A binder for this site has to cover a helical surface that mixes bulky aromatic side chains with charged and polar ones. The aromatics offer something to pack against, but any polar group buried along the way needs a partner to replace the water it loses. The target is a CopG-family ribbon-helix-helix protein from Lachnospiraceae, possibly one domain of it, and the binder is a nanobody. All structures and outcomes here are computed, not measured.

Target: MEMKTISFKMTDEEIAMLDSEAKRANMSRSDYIRNNINNRAVSVIDKSKEFYQCLIKLNEAIEATELKMGCGELTFIREAEAMLWQQLYL

Starting nanobody: QVQLQESGGGLVQPGGSLRLSCAASGSISSFNVMGWYRQTPGNQRELVATIDIIGLTLYADSLKGRFTISRENAENTVYLQMNSLKPEDTAIYYCKYMAISSGLRYVSYWGQGTQVTVSS

Computed backbone of the complex, before any changes:
């Protein structure tokens, strides 16, 4: 329950990255750091898991639509999907 | 370019267990998703479970808790552990491989299927 102050040094680039990531997560700098220490593997896994599951469900819908319309009709959508697949493992 | 070899199907009594295996060979992408689907006569194939190379999974909601997917990356092999089997699990089970090929194109391959029959 008691909060204690710690201090350490970071480069300007590291500070900018930290602030950018905290803003994206809607967190203060301190909350973001604590979250990464206490729940990093779980938090990262949960967000990656949600993205993975959405992508699989999207792929299933695209395949079902291709069965009805023919494979070539969805080329643009398949190109966009491939870009999402890349984000999963870069 | 990817070949899938399935095994482990068969006849089992209700409440029993089976473990399906699917080995992928050929031009294996460094990132891929493998999974299991099943099909009963007169119906479309339905997703059972998928797993990627880092272990992220998706299960069909209706199968929660009874089936477990896993993979062994060194052998490019995926497994489906099926427990507490019921007659409604009777189907042909298909392995599927999904990846992005060179040129940023989605590709998928299917196995030939293995029959699972749950009957008293």
């Amino acid at each position: 329950m008691e909060m204690k102050t710690i201090s350490f040094k970071m480069t300007d680039e590291e500070i900018a990255m930290l602030d950018s990531e905290a803003k994206r997560a809607n967190m203060s700098r301190s909350d973001y750091i604590r979250n990464n220490i206490n729940n990093r593997a779980v938090s990262v896994i949960d967000k990656s898991k949600e993205f993975y599951q959405c992508l699989i469900k999207l792929n299933e819908a695209i395949e079902a639509t291709e069965l009805k319309m023919g494979c070539g009709e969805l080329t643009f959508i398949r190109e966009a999907e491939a870009m999402l697949w890349q984000q999963l493992y870069l | 370019q990817v070949q899938l070899q399935e095994s482990g199907g068969g006849l089992v009594q209700p409440g029993g267990s089976l473990r399906l295996s699917c080995a992928a060979s050929g031009s294996i992408s460094s990132f891929n998703v493998m999974g299991w689907y099943r099909q009963t006569p007169g119906n479309q194939r339905e997703l059972v479970a998928t797993i990627d190379i880092i272990g992220l999974t998706l299960y069909a909601d209706s199968l929660k808790g009874r089936f477990t997917i896993s993979r062994e990356n060194a052998e490019n092999t995926v497994y489906l552990q099926m427990n507490s089997l019921k007659p409604e699990d009777t189907a042909i089970y298909y392995c599927k491989y999904m990846a992005i090929s060179s040129g940023l194109r989605y590709v998928s391959y299917w196995g030939q299927g293995t029959q699972v029959t749950v009957s008293s």

Numbering runs sequentially along each chain, not by an antibody scheme. Every swap is made on the nanobody, in the best version so far, called the working design.

## Trial 1: positions 56 and 108

With leucine 56 to glutamine and serine 108 to alanine in place, the binder is predicted to match the working design. In CDR2, Leu56 packs against target Ser48, Lys49 and Tyr52. Glutamine keeps the Tyr52 contact and hydrogen-bonds to the Lys49 backbone, perhaps an even trade. In CDR3, either side chain at 108 only grazes target Glu63.

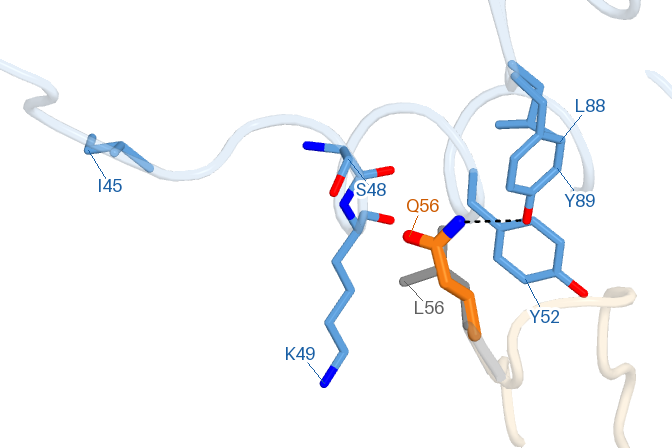
Leucine 56 to glutamine near target Ser48, Lys49 and Tyr52, with the old side chain gray, the new one orange and the target blue. These views use one predicted model apiece and draw its polar contacts as dashes; some don't hold up in repeat predictions, and the text doesn't count them.

## Trial 2: positions 96 and 106

The binder with lysine 96 to asparagine and tyrosine 106 to histidine comes out level in the prediction. Both sit in CDR3. Lys96's salt bridges to target Glu60 and Glu63 vanish, as do Tyr106's hydrogen bonds to target Asn59 and Glu63. Histidine bonds to target Trp85 instead, and new packing elsewhere may compensate.

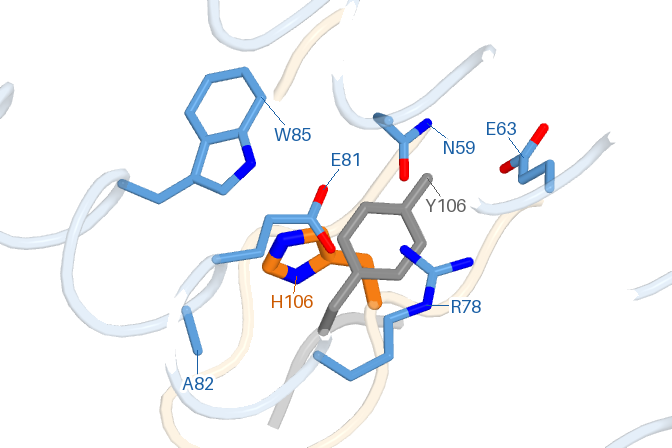
Tyrosine 106 to histidine near target Asn59, Glu63 and Trp85.

## Trial 3: positions 56 and 57

Predicted affinity is retained with leucine 56 to isoleucine and threonine 57 to tryptophan. Isoleucine covers the same three target residues as leucine. Tryptophan adds packing on target Lys49, while the hydrogen bond to target Gln53 survives because it uses the binder's backbone.

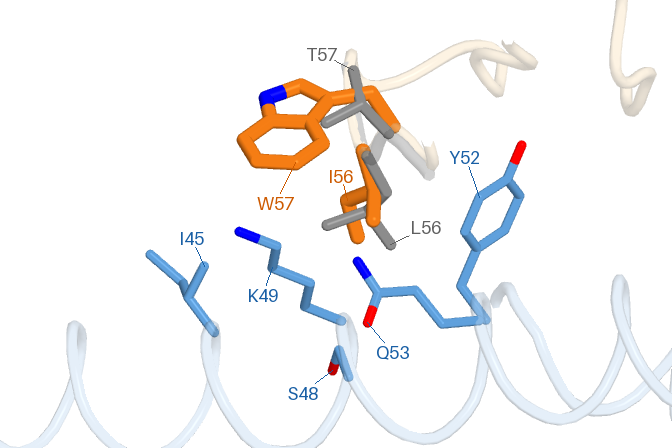
Leucine 56 to isoleucine and threonine 57 to tryptophan near target Lys49, Tyr52 and Gln53.

## Trial 4: positions 58 and 106

For leucine 58 to aspartate plus tyrosine 106 to leucine, the predicted call is no real change. CDR2's Leu58 lies against target Gln53, Ile56 and Lys57, and aspartate keeps only Gln53. Leu106 gives up tyrosine's polar contacts but packs on target Glu81 and Trp85, its backbone bonding to target Arg78.

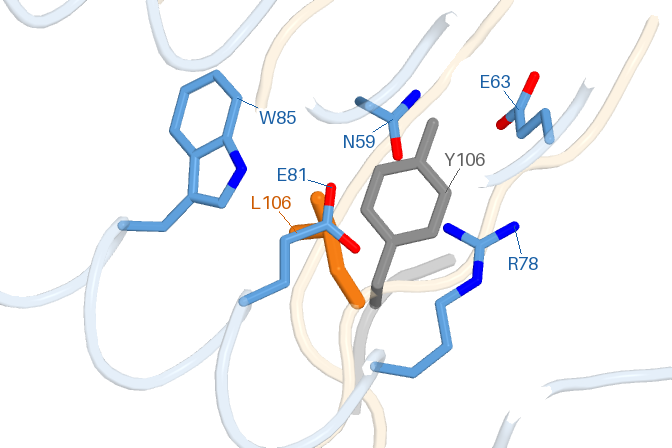
Tyrosine 106 to leucine near target Arg78, Glu81 and Trp85.

## Trial 5: positions 31 and 56

When phenylalanine 31 to aspartate and leucine 56 to valine are introduced, predicted binding weakens. CDR1's Phe31 normally rests on target Trp85, Leu88 and Tyr89, plausibly a poor place for a carboxylate. The variant cannot be placed reliably, however, and the shorter Val56 may share the blame.

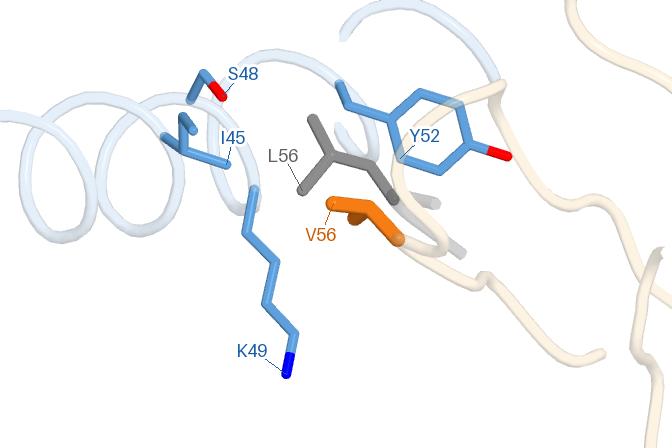
Leucine 56 to valine near target Ser48, Lys49 and Tyr52.

## Trial 6: positions 33 and 52

Together, valine 33 to aspartate and aspartate 52 to histidine have little effect on predicted binding. In CDR1, Asp33 loses valine's contact with target Trp85 but hydrogen-bonds to target Tyr52. In CDR2, histidine reaches beyond that tyrosine to target Trp85 and Leu88, possibly covering what valine leaves open.

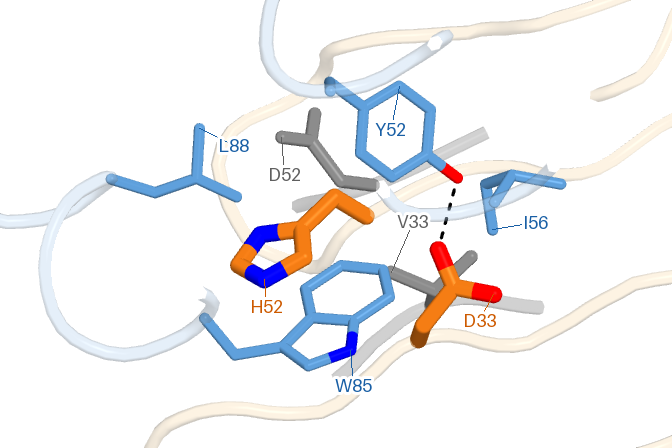
Valine 33 to aspartate and aspartate 52 to histidine near target Tyr52, Trp85 and Leu88.

## Trial 7: position 31

With phenylalanine 31 to arginine, the modelled binder appears to match the working design. Arginine holds onto target Tyr89 but loses Trp85 and Leu88, while binder Ile53 also meets Tyr89. An aromatic ring seems dispensable here.

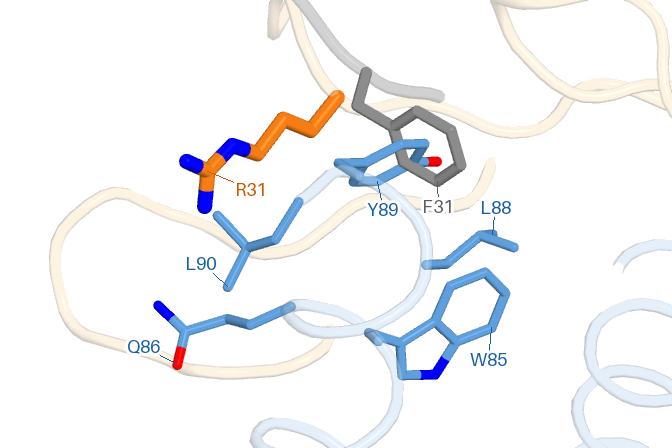
Phenylalanine 31 to arginine near target Trp85, Leu88 and Tyr89.

## Trial 8: positions 31 and 98

The binder with phenylalanine 31 to tyrosine and methionine 98 to glutamate is predicted to do about as well. Tyr31 keeps target Leu88 and Tyr89. CDR3's Met98 hardly reaches the target, whereas glutamate bonds to its Asn59 and packs on its Trp85. Repulsion from nearby target Glu60 and Glu63 may cancel that benefit.

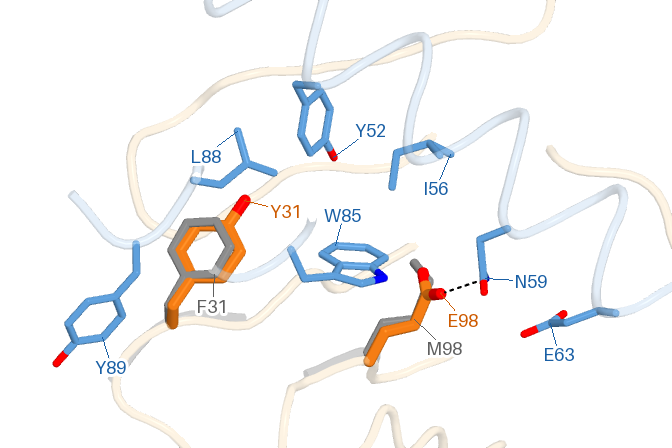
Phenylalanine 31 to tyrosine and methionine 98 to glutamate near target Asn59, Glu63, Trp85 and Tyr89.

## Trial 9: position 106

Predicted affinity improves with tyrosine 106 to phenylalanine, which joins the working design. Removing the hydroxyl costs the hydrogen bonds to target Asn59 and Glu63. The ring now packs on target Glu81, Ala82 and Trp85, its backbone bonds to target Arg78, and binder Lys96 picks up Asn59.

The likely reading is that losing the polar anchor lets the loop settle better. Leucine shifts similarly in trial 4 without a gain, but it misses Ala82 and comes with a second swap.

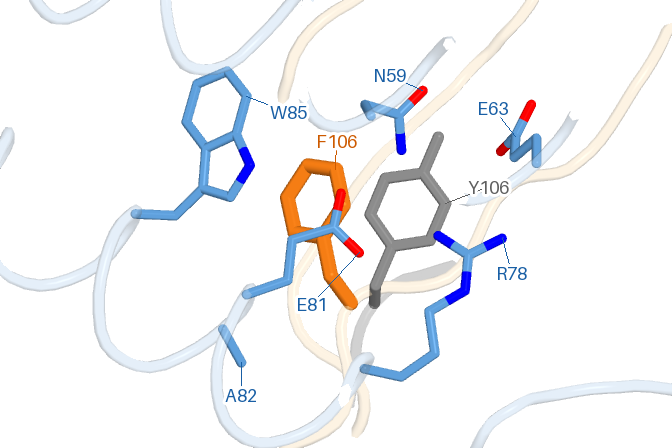
Tyrosine 106 to phenylalanine near target Arg78, Glu81, Ala82 and Trp85.

## Trial 10: position 104

For leucine 104 to asparagine, the prediction is essentially unchanged. Both versions of this CDR3 residue only brush target Arg78, Glu79 and Ala82, so little is at stake beyond leucine's faint contact with target Gln86.

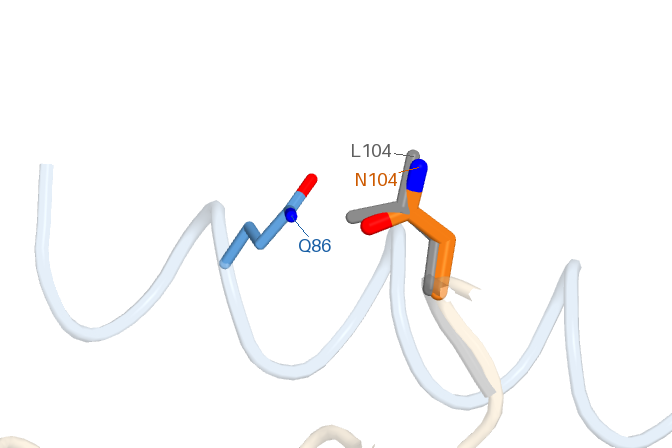
Leucine 104 to asparagine near target Gln86.

## Trial 11: position 58

When leucine 58 to aspartate is introduced alone, predicted binding holds steady. The side chain keeps target Gln53 and exchanges Ile56 for Tyr52. As trial 4 suggests, this spot need not be hydrophobic.

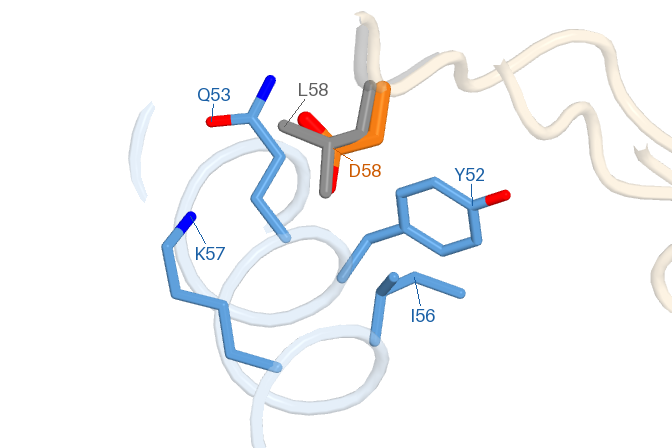
Leucine 58 to aspartate near target Tyr52, Gln53 and Ile56.

## Trial 12: positions 96 and 98

Lysine 96 to threonine with methionine 98 to histidine impairs predicted binding. Threonine loses lysine's hydrogen bond to target Asn59 and salt bridge to Glu63. His98 bonds to both, apparently without making up the difference. Yet trial 2 tolerates losing the lysine, so either it matters more alongside Phe106 or histidine carries its own cost.

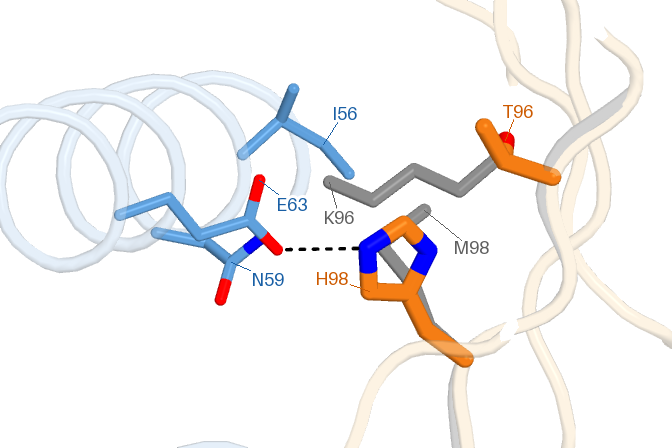
Lysine 96 to threonine and methionine 98 to histidine near target Asn59 and Glu63.

## Trial 13: position 51

With isoleucine 51 to valine, the binder is expected to match the working design. This CDR2 residue bonds to target Tyr52 through its backbone, which valine does equally well.

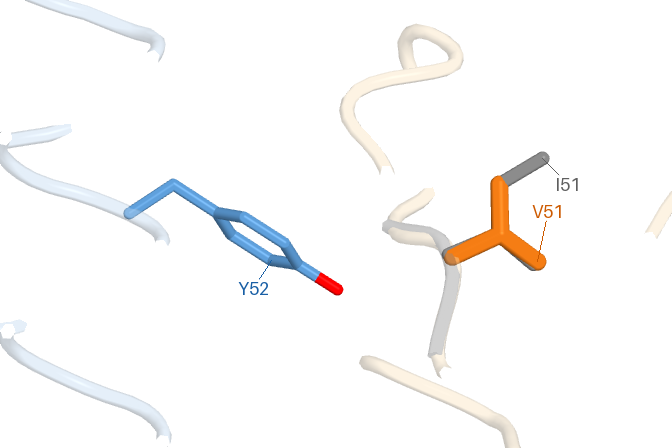
Isoleucine 51 to valine near target Tyr52.

## Trial 14: positions 31 and 54

The binder with phenylalanine 31 to isoleucine and isoleucine 54 to arginine is predicted to outbind the working design, and both swaps are kept. By now Phe31 packs only on target Tyr89, as does its replacement. In CDR2, Arg54 preserves isoleucine's Tyr89 contact and adds a hydrogen bond to the backbone of target Leu88. A long hydrogen-bond donor suits an exposed carbonyl near a helix end, though neither swap is tested alone.

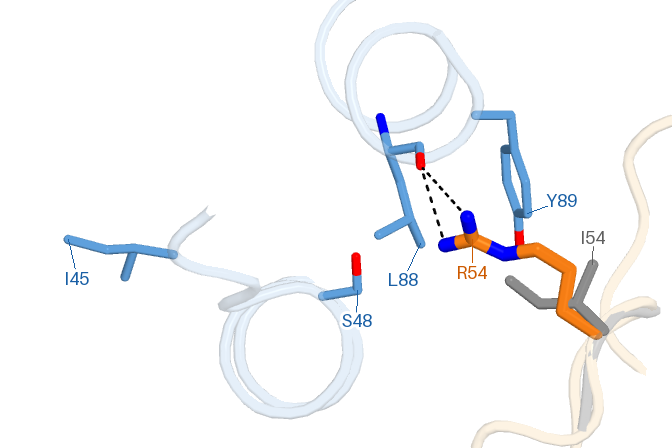
Isoleucine 54 to arginine near target Leu88 and Tyr89.

## Trial 15: positions 54 and 106

Computed affinity is retained with arginine 54 to tyrosine and phenylalanine 106 to valine. The bonds to target Leu88 and Arg78 disappear, but Tyr54 still packs on target Tyr89, and Val106 on target Glu81 and Trp85. Binder Met98 and Ile100 also close onto Trp85, perhaps compensating. Neither Arg54 nor Phe106 looks irreplaceable.

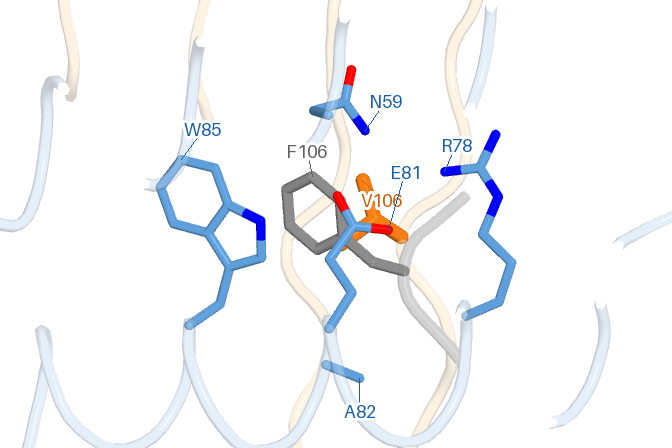
Phenylalanine 106 to valine near target Arg78, Glu81 and Trp85.

## Trial 16: positions 52 and 104

For aspartate 52 to valine plus leucine 104 to asparagine, the predicted call is reduced binding. In the working design, Asp52 hydrogen-bonds to target Tyr89. Valine packs on target Tyr52 and Trp85 but cannot make that bond, and binder Arg54 loses Tyr89 too. Since Asn104 alone is neutral in trial 10, valine is the likelier cause. The histidine tolerated earlier at 52 is at least polar.

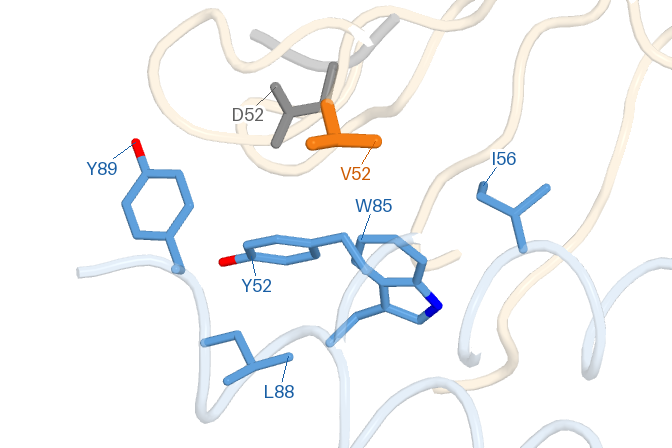
Aspartate 52 to valine near target Tyr52, Trp85 and Tyr89.

## Trial 17: positions 52 and 105

When aspartate 52 to valine and arginine 105 to valine are introduced, predicted binding weakens sharply. CDR3's Arg105 normally forms a salt bridge with target Glu73 and lies along Thr75, Arg78 and Glu79. No trustworthy complex emerges, but the larger drop than in trial 16 suggests that losing this arginine adds to the damage.

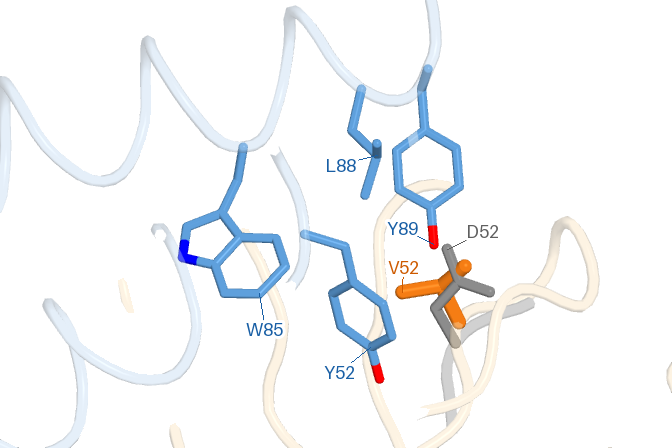
Aspartate 52 to valine near target Tyr52, Leu88 and Tyr89.

## Trial 18: positions 33 and 108

Valine 33 to arginine with serine 108 to arginine severely impairs predicted binding. Val33 sits against target Tyr52 and Trp85, and Ser108 now hydrogen-bonds to target Glu63. Two long side chains may crowd places suited to small ones, but the binding mode is too uncertain to show whether either does.

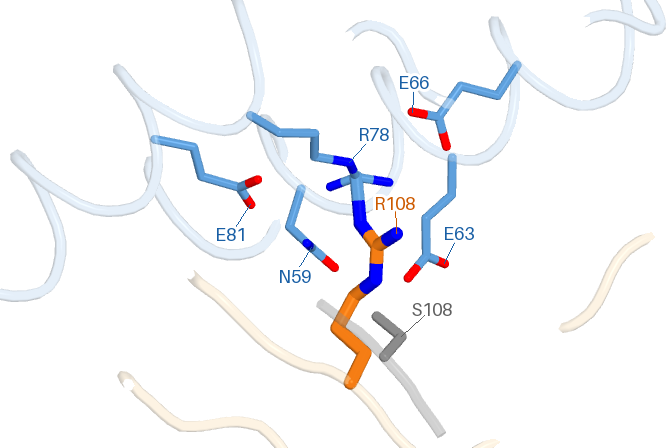
Serine 108 to arginine near target Asn59, Glu63 and Glu66.

## Trial 19: positions 33 and 104

With valine 33 to proline and leucine 104 to asparagine, the modelled binder appears to outbind the working design, so both are kept. Proline drops target Tyr52 but stays on Trp85. Binder Ile31 gains target Trp85 and Gln86, and binder Met98 gains target Ile56. Asn104 remains marginal, as in trial 10, so the gain probably comes from proline, whose rigid ring may set CDR1 in a better shape.

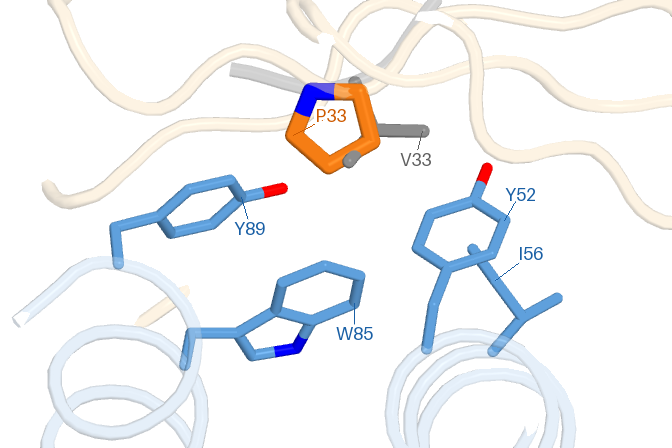
Valine 33 to proline near target Tyr52 and Trp85.

## The resulting design

The best design overall carries Ile31, Pro33, Arg54, Asn104 and Phe106. It is predicted to bind far better than the starting nanobody, with moderate confidence in the modelled interface.

Final nanobody: QVQLQESGGGLVQPGGSLRLSCAASGSISSINPMGWYRQTPGNQRELVATIDIRGLTLYADSLKGRFTISRENAENTVYLQMNSLKPEDTAIYYCKYMAISSGNRFVSYWGQGTQVTVSS

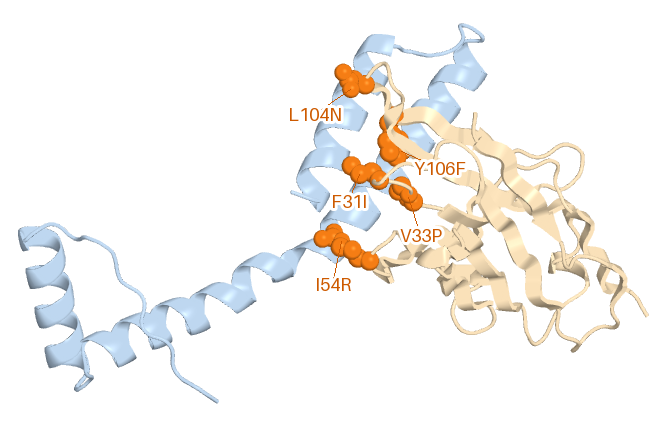
The final complex, with the target pale blue, the binder pale orange and the changed side chains as orange spheres.

## What this target wants

The predictions favor compact nonpolar cover around target Trp85 and Tyr89: isoleucine at binder position 31, proline at 33, and phenylalanine rather than tyrosine at 106, where valine may also serve.

Around that core, they favor polar side chains with specific partners. Binder Asp52 bonds to target Tyr89, Arg105 pairs with target Glu73, and Lys96 and Ser108 meet target Glu63. Position 54 packs on target Tyr89, with arginine also reaching the Leu88 backbone. Binder Tyr37 and Thr50 bond to target Glu60 and Tyr52, but are never varied. Positions 51, 57, 58 and 104 tolerate the swaps tried.

The things to avoid are valine at 52, especially with Arg105 removed, and three pairings: Arg33 with Arg108, Asp31 with Val56, and Thr96 with His98. Each warning comes from a double swap, so it is firmer for the pair than for either residue.